# Side-chain requirements of a minibinder against a phage tail terminator protein

The surface covered by the binder was a stretch of strands and adjoining loops on the phage tail terminator protein of Pasteurella multocida. It combined exposed valine, isoleucine and tyrosine side chains with histidines and a range of polar and charged groups. The binder was a 68-residue design with three helices. However plausible, the structures and binding effects described here were all computed rather than measured.

Target sequence: MLIHNQIRKEVIALIEERLPEVKGLHNGRVFFTDPKMQLPALSVYIEGAECEPVSIGHTHWESRLVIAIYIPFYSSEEKLDLLIEKIHNIISKHTYKNIDQVSPGYSFEYEYDFDNHVWLSGTLTYSIEYDFKEY

Starting binder sequence: GDAEQHEKDEAEMERVYAILQSKDFRAKVLADLKSGGKDAVKLNDQLPERYRVLRRRRSAYRARLAAQ

Predicted structure:
């Protein structure tokens, strides 16, 4: 959906401005079969998007905004945690054009690339709300 | 106070939403879109914006309560 692309682009532009140590910025999920990742890399995607009608041509949306940061596999969780803290402060405190609200509650998960030993990741998930005007 | 304003905001949100969901209002918006009329279409743009503002005020109020 156009609104989801606008949201992802806004988040990516924010990270690009505020966190220059992130080399690769991906609008959407990064697939593990990609042979070239520029680490540290960050992926922004949306899942679980649902809406309800507000009025003709106006819908209210709720979804999960996912920010996944990838660093080299043999790095430490401590280095990852420092990046995650910076990302969280940026995401949670920003006033968005395309997001009405980022909920204060969030979830976090570590993931290791045990198959290929390329990356170690941390994934932040936020509940977000936004409106969409179809016309 | 703060709680009184919150209750007023909630009541306004309920009234705005009821208008936007009503059969009569929706029919007027559709009629305007067909005819090029603007009165109901203008409200159909303005009232969702008012609803959004009130929703954000509710979120700020709830955040202040959680911080106490």
């Amino acid at each position: 959906m156009l609104i989801h692309n606008q949201i992802r682009k806004e988040v990516i532009a924010l990270i690009e401005e505020r966190l220059p140590e992130v080399k690769g910025l991906h609008n959407g999920r990064v697939f593990f079969t990609d042979p070239k990742m520029q680490l540290p890399a960050l992926s922004v995607y949306i899942e679980g998007a649902e809406c309800e009608p507000v009025s003709i041509g106006h819908t209210h949306w709720e979804s999960r905004l996912v920010i996944a940061i990838y660093i080299p596999f043999y790095s430490s969780e401590e280095k990852l945690d420092l990046l995650i803290e910076k990302i969280h402060n940026i995401i949670s405190k920003h006033t968005y054009k395309n997001i009405d609200q980022v909920s204060p509650g969030y979830s976090f998960e570590y993931e290791y690339d045990f198959d290929n030993h390329v990356w170690l990741s941390g994934t932040l998930t936020y509940s977000i709300e936004y409106d969409f005007k179809e016309y | 106070g703060d709680a009184e304003q919150h209750e007023k905001d909630e009541a306004e949100m309920e009234r705005v939403y009821a208008i936007l969901q009503s059969k009569d209002f929706r029919a007027k918006v559709l009629a305007d879109l067909k005819s090029g009329g603007k009165d109901a279409v203008k409200l159909n743009d303005q009232l969702p914006e008012r609803y959004r503002v009130l929703r954000r005020r509710r979120s700020a109020y709830r955040a202040r309560l959680a911080a106490q």

In the starting model, the binder's first helix met target Val54 and Ser55, its second lay against target Ile56, and its third supplied most of the polar contacts. Each mutant was made from, and compared with, the current lead, initially this design.

## Mutant 1

After binder Tyr17 to Phe, Arg26 to Lys and Asn44 to Gly, predicted binding was far worse than that of the current lead. Tyr17, in the first helix, had grazed target Pro53 and Val54, and Arg26, in the second, had rested on target Ile56. Asn44, in the third, had hydrogen-bonded to target Ser55, Tyr135 and the Ile56 backbone. Glycine lacks that amide and tends to weaken helices, but no reliable complex emerged, and the edits could not be judged separately.

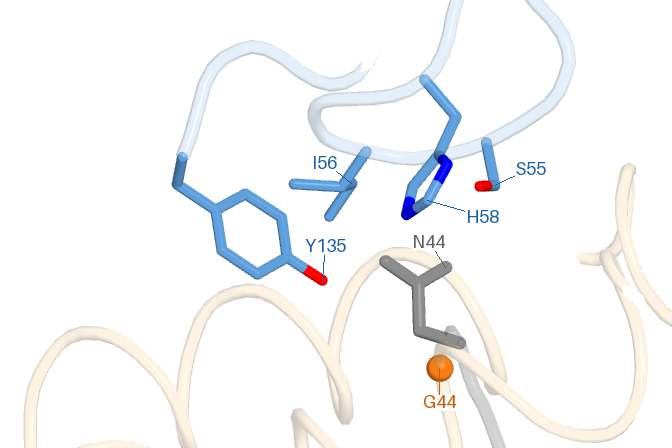
Binder Asn44 to Gly, overlaid on the earlier pose, with the old residue gray, the new orange, and target Ser55, Ile56, His58 and Tyr135 blue. Throughout, dashed lines are the polar contacts of just the one model drawn; the description keeps to bonds found in a majority of the models.

## Mutant 2

For Ser59 to Arg and Ala63 to Arg, late in the binder's third helix, the computed verdict was improved binding. Ser59 had hydrogen-bonded to target Gln101. Arg59 kept that bond, packed against the same residue and formed salt bridges with target Asp100 and Glu129. Arg63 just reached target Gln101, where alanine had lacked a steady partner. Binder Arg56 also gained a salt bridge to target Asp100. Long, positive side chains thus appeared to suit this acidic patch, and both edits were carried forward.

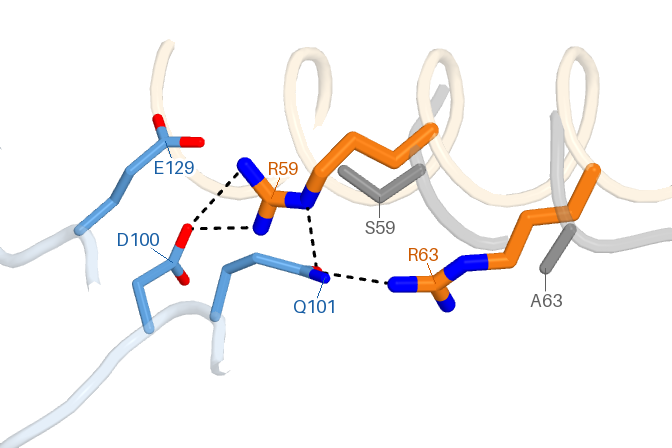
Binder Ser59 to Arg and Ala63 to Arg, with target Asp100, Gln101 and Glu129.

## Mutant 3

Changing binder Asn44 to Arg, Arg52 to Lys and Arg63 to Met seemed to hurt predicted binding severely. These third-helix edits replaced the amide bonded around target Ile56, an arginine paired with target Asp100, and another that brushed target Gln101. Arginine may have been too long for the site of Asn44, although the mutant could not be placed with enough confidence to tell.

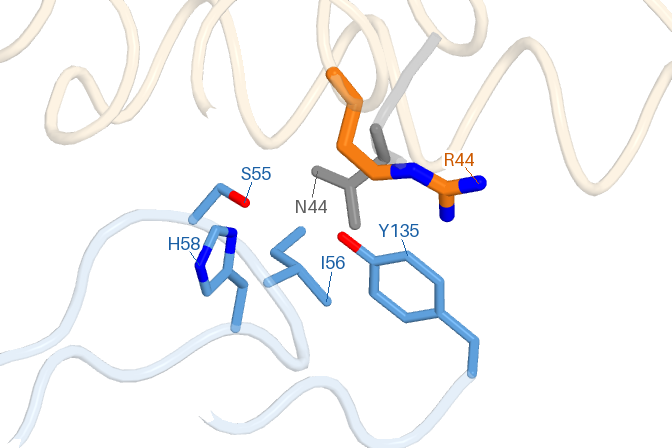
Binder Asn44 to Arg, with target Ser55, Ile56, His58 and Tyr135.

## Mutant 4

With Arg26 to His, Val41 to Ile and Asp45 to Lys, the binder was predicted to bind far less well than the current lead. Arg26 had packed against target Ile56, and Val41 against target Tyr135. Asp45, a turn beyond Val41 in the third helix, had hydrogen-bonded to target His58 and Tyr135 and formed a salt bridge with target Lys133. Repulsion between the lysines was one possible cause, but there was no dependable pose to inspect.

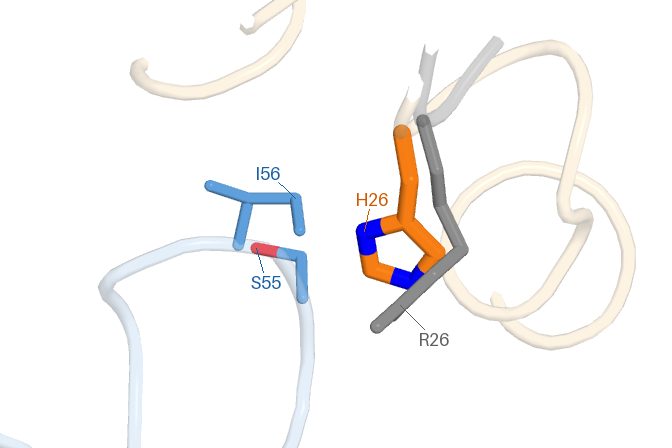
Binder Arg26 to His, overlaid on the earlier pose, with target Ser55 and Ile56.

## Mutant 5

The verdict on binder Pro48 to Ser was a large improvement in predicted binding. Proline, within the third helix, had lain against target Val54 and His58. Serine stayed against His58 and added a hydrogen bond to target Ser55. Binder Tyr51 now met target Val54, and binder Arg52 met target Asp131. In exchange, binder Asn44 lost its bonds to target Ser55 and His58, and binder Arg59 its bridge to target Asp100. Besides offering a hydroxyl, serine may have allowed a more regular helix, since proline cannot donate a backbone hydrogen bond. This mutant became the current lead.

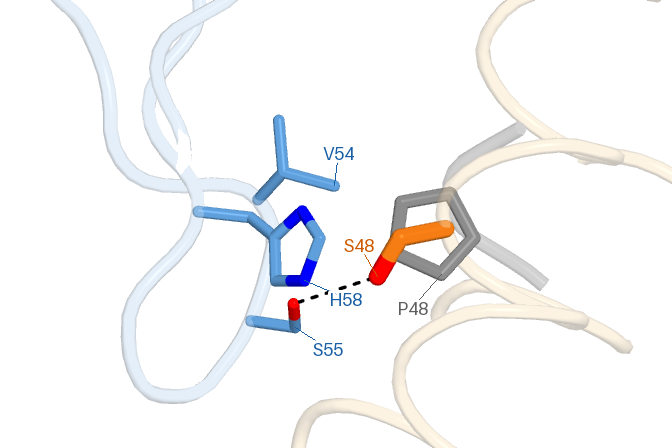
Binder Pro48 to Ser, with target Val54, Ser55 and His58.

## Mutant 6

Binder Asp45 to Ser together with Arg52 to Lys appeared to do considerable harm to modelled binding. The short, neutral serine kept none of the contacts with target His58, Lys133 and Tyr135. Lys52 still touched target Asp131 but, despite its positive charge, lost the salt bridge to target Asp100. Either loss could have contributed.

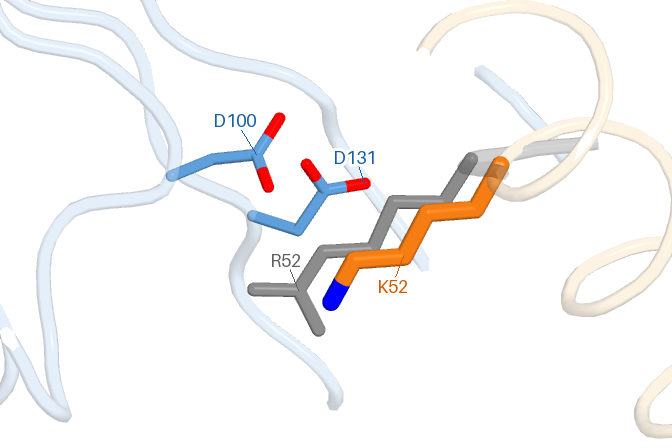
Binder Arg52 to Lys, with target Asp100 and Asp131.

## Mutant 7

Following binder Ser22 to Asp, Leu43 to Lys and Arg62 to Glu, computed binding was better than that of the current lead. Position 22 lay in a loop and the others in the third helix, and none contacted the target steadily before or after. Binder Arg56 gained packing against target Asp100, but the contacts offered no clear explanation. All three edits were retained.

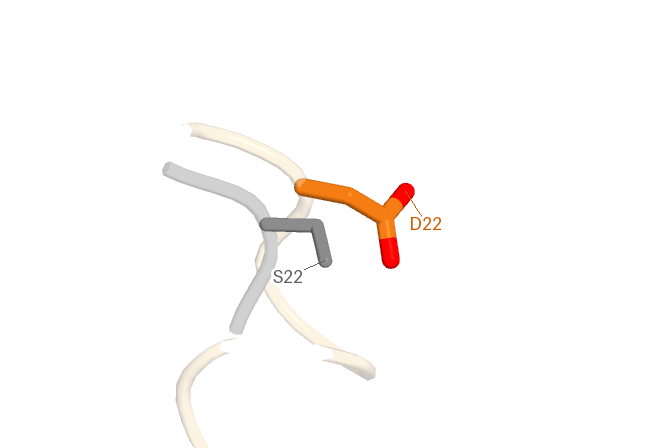
Binder Ser22 to Asp, with no target residue near enough to be drawn.

## Mutant 8

For binder Asp45 to Glu and Ser48 to Gly, the predicted verdict was much weaker binding. Glu45 lay against target Tyr135 without the former hydrogen bonds or salt bridge, and target Lys133 paired with binder Glu49 instead. Gly48 only skimmed the surface and lost the bond to target Ser55. The contacts suggested that length mattered alongside charge at position 45, though the glycine may also have been costly.

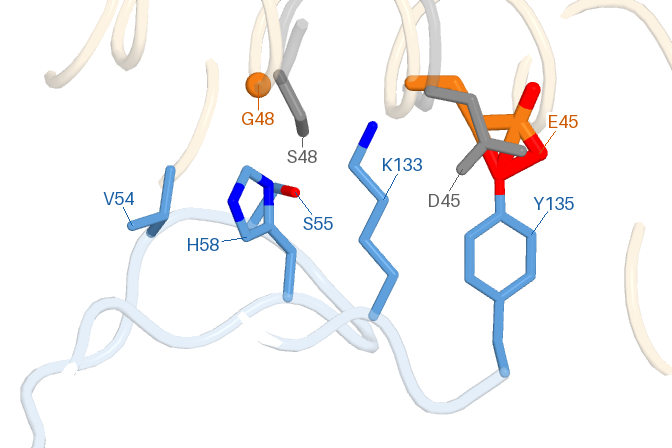
Binder Asp45 to Glu and Ser48 to Gly, with target Ser55, His58, Lys133 and Tyr135.

## Mutant 9

The combination of binder Gln21 to Tyr, Val41 to Phe and Arg52 to Asn seemed to weaken predicted binding greatly. Gln21, in the first helix, had hydrogen-bonded to the backbone of target Val54, while Val41 had touched target Tyr135 and Arg52 had bridged to target Asp100. Aromatic bulk or the lost charge might have been responsible, but the mutant's placement was too uncertain to say.

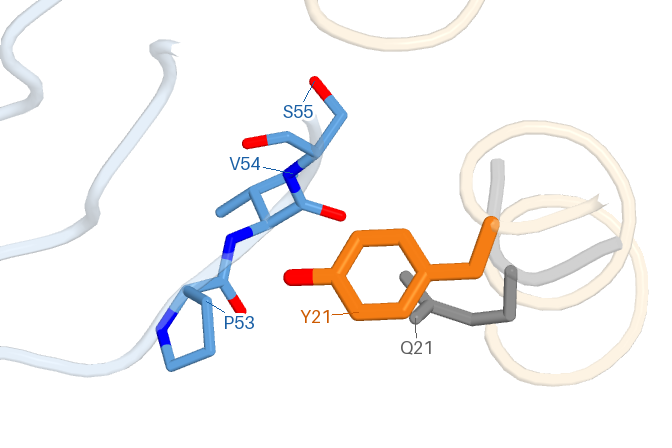
Binder Gln21 to Tyr, with target Pro53, Val54 and Ser55.

## Mutant 10

After binder Leu30 to Ile and Ser48 to Phe, expected binding fell below that of the current lead. Position 30, in the second helix, remained against target Ile56. Phe48 spread over target Val54, His58 and Asp131 but could not hydrogen-bond to target Ser55, and binder Arg52 lost its packing against target Asp100 and Asp131. The ring may have crowded this neighbour.

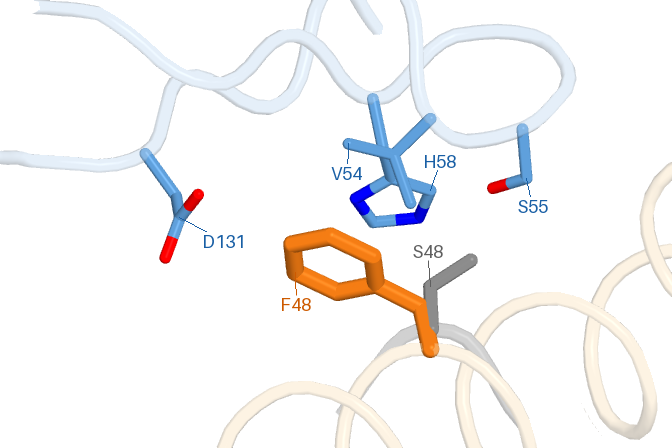
Binder Ser48 to Phe, with target Val54, Ser55, His58 and Asp131.

## Mutant 11

The computed verdict on binder Asp45 to Tyr was far poorer binding. Tyrosine merely leaned on target Lys133, giving up the salt bridge and the hydrogen bonds to target His58 and Tyr135. New links from binder Ser48 to target His58, and from binder Glu49 to target Lys133, did not compensate. As a lone edit, this was the clearest evidence that the site favored a compact carboxylate.

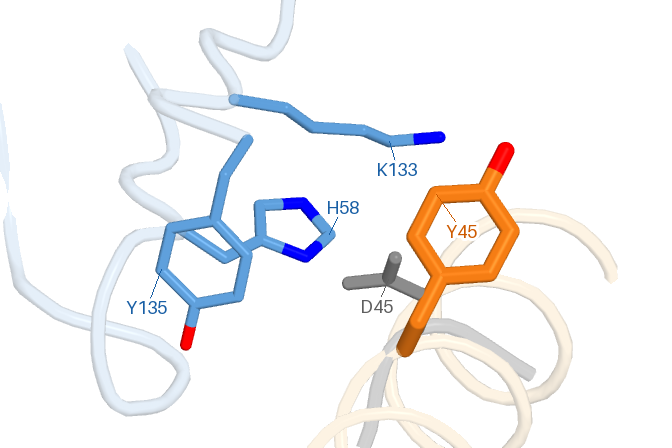
Binder Asp45 to Tyr, with target His58, Lys133 and Tyr135.

## Mutant 12

Changing binder Gln5 to Glu, Leu33 to Ala and Ala66 to Arg seemed to hurt modelled binding. Position 5 had no steady target contact in either form, while Arg66, near the binder's end, newly reached target Pro104. Shortening Leu33 in the second helix removed its contact with target Tyr135, which also lost its bond to binder Asn44 and its packing with binder Asp45. A looser hold on this tyrosine was a plausible cause.

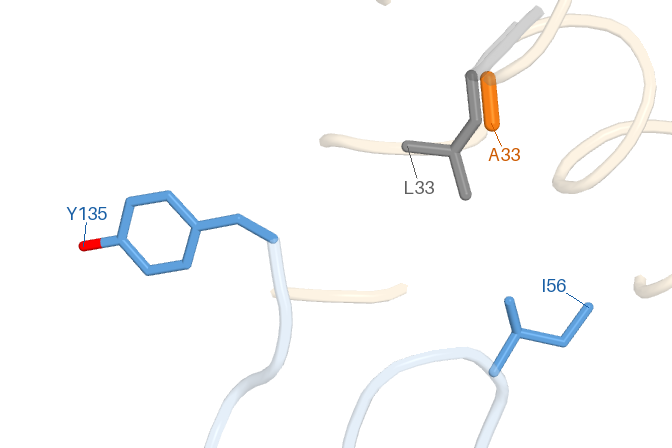
Binder Leu33 to Ala, with target Ile56 and Tyr135.

## Mutant 13

With binder Ser48 to Gln, Arg59 to Ser and Arg63 to Ala, predicted binding was far below that of the current lead. Gln48 preserved the hydrogen bond to target Ser55 and added one to target Asp131. Ser59 bonded to target Gln101 but lost the salt bridge to target Glu129, and Ala63 lost the bond that Arg63 had by then formed with target Gln101. Reversing the edits of mutant 2 probably contributed, although a cost from the larger glutamine could not be excluded.

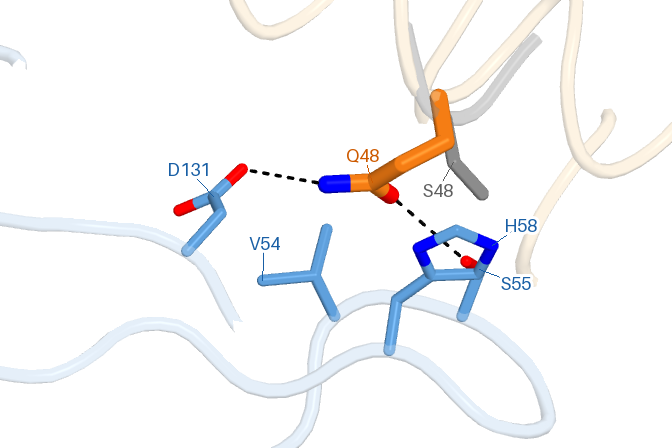
Binder Ser48 to Gln, with target Val54, Ser55, His58 and Asp131.

## Mutant 14

For binder Arg26 to Tyr, the verdict was a decline in predicted binding. Both side chains packed against target Ile56, so the contacts did not explain the difference.

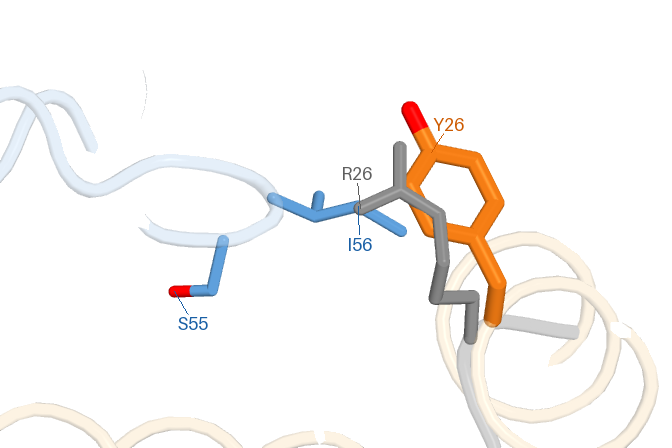
Binder Arg26 to Tyr, with target Ser55 and Ile56.

## Mutant 15

Binder Arg26 to Gln, Asn44 to Tyr and Asp45 to Glu together appeared to damage computed binding badly. Arg26 had rested on target Ile56, and Asn44 had bonded to that residue's backbone and to target Tyr135, beside the polar network of Asp45. Larger residues may not have fitted this close arrangement, but no trustworthy pose was obtained.

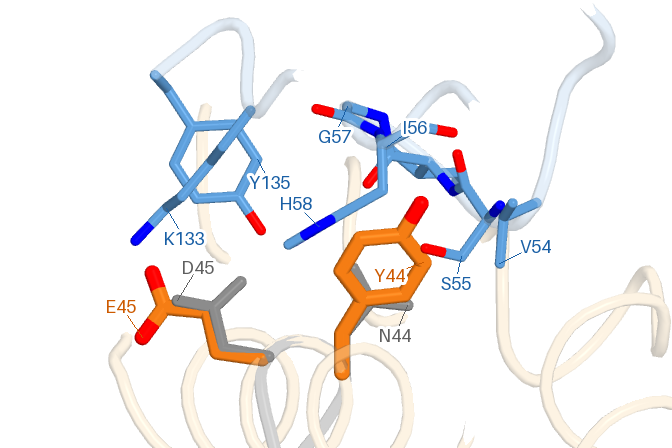
Binder Asn44 to Tyr and Asp45 to Glu, overlaid on the earlier pose, with target Ile56, His58, Lys133 and Tyr135.

## Mutant 16

After Ser48 to Leu and Arg55 to Ser, the binder was expected to bind less well than the current lead. Binder Arg55, in the third helix, had hydrogen-bonded to target His60 and formed a salt bridge with target Asp131. The mutant adopted a different pose, in which Leu48 left target Ser55 and His58 for target Gly105, Tyr106 and Ser107, and the new serine bonded to target Gln101 and Glu129. One or both original residues probably helped to position the helix.

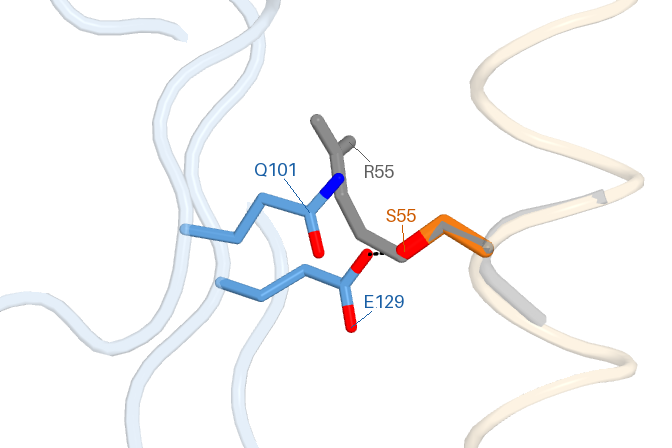
Binder Arg55 to Ser, with the old binder overlaid on the new pose beside target Gln101 and Glu129.

## Mutant 17

The modelled verdict on binder Arg26 to Gln and Asp45 to Phe was much worse binding. Gln26 still lay against target Ile56, but Phe45 lost the aspartate's polar bonds and scarcely reached target Lys133. That lysine paired with binder Glu49 and sat near the like charge of binder Arg52. The resemblance to mutant 11 made the loss of Asp45 a likely contributor.

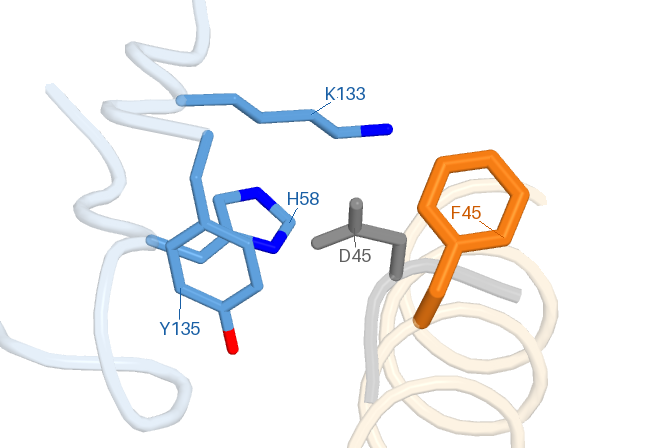
Binder Asp45 to Phe, with target His58, Lys133 and Tyr135.

## The resulting design and the target's preferences

The best design was mutant 7, predicted to bind far better than the start. It carried Ser22 to Asp, Leu43 to Lys, Pro48 to Ser, Ser59 to Arg, Arg62 to Glu and Ala63 to Arg.

Final binder sequence: GDAEQHEKDEAEMERVYAILQDKDFRAKVLADLKSGGKDAVKKNDQLSERYRVLRRRRRAYERRLAAQ

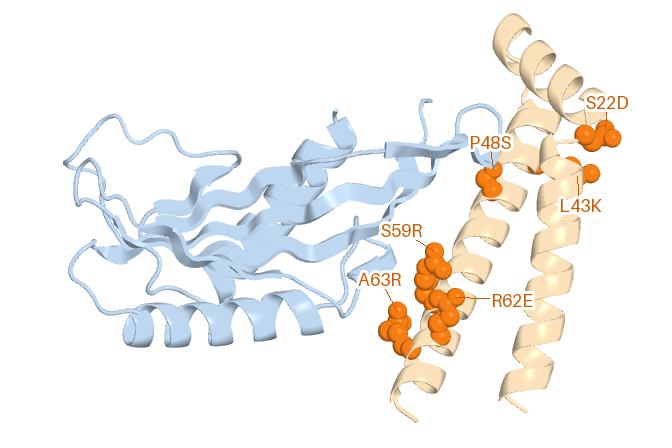
The final complex, with the target pale blue, the binder pale orange and side chains differing from the start as orange spheres.

The predictions favored short polar side chains early in the binder's third helix: Asn44 for the target's Ile56 backbone and Tyr135, Asp45 for target His58, Lys133 and Tyr135, and Ser48 for target Ser55. Further along, they favored arginines at binder positions 52, 55, 56, 59 and 63, facing the target patch around Asp100, Gln101, Glu129 and Asp131. The best model also kept nonpolar cover, with binder Val29 and Leu30 joining Arg26 over target Ile56, and binder Leu33 and Val41 against target Tyr135.

Single edits argued against proline at binder position 48 and tyrosine at 45 or 26. Combined edits argued, less decisively, against any other replacement tried for Asn44 or Asp45, glycine or bulky residues at 48, shortening Leu33, and removing the interface arginines. Keeping the charge was no guarantee of keeping a contact, and the predictions favored side chains whose length and hydrogen-bonding groups also matched the site.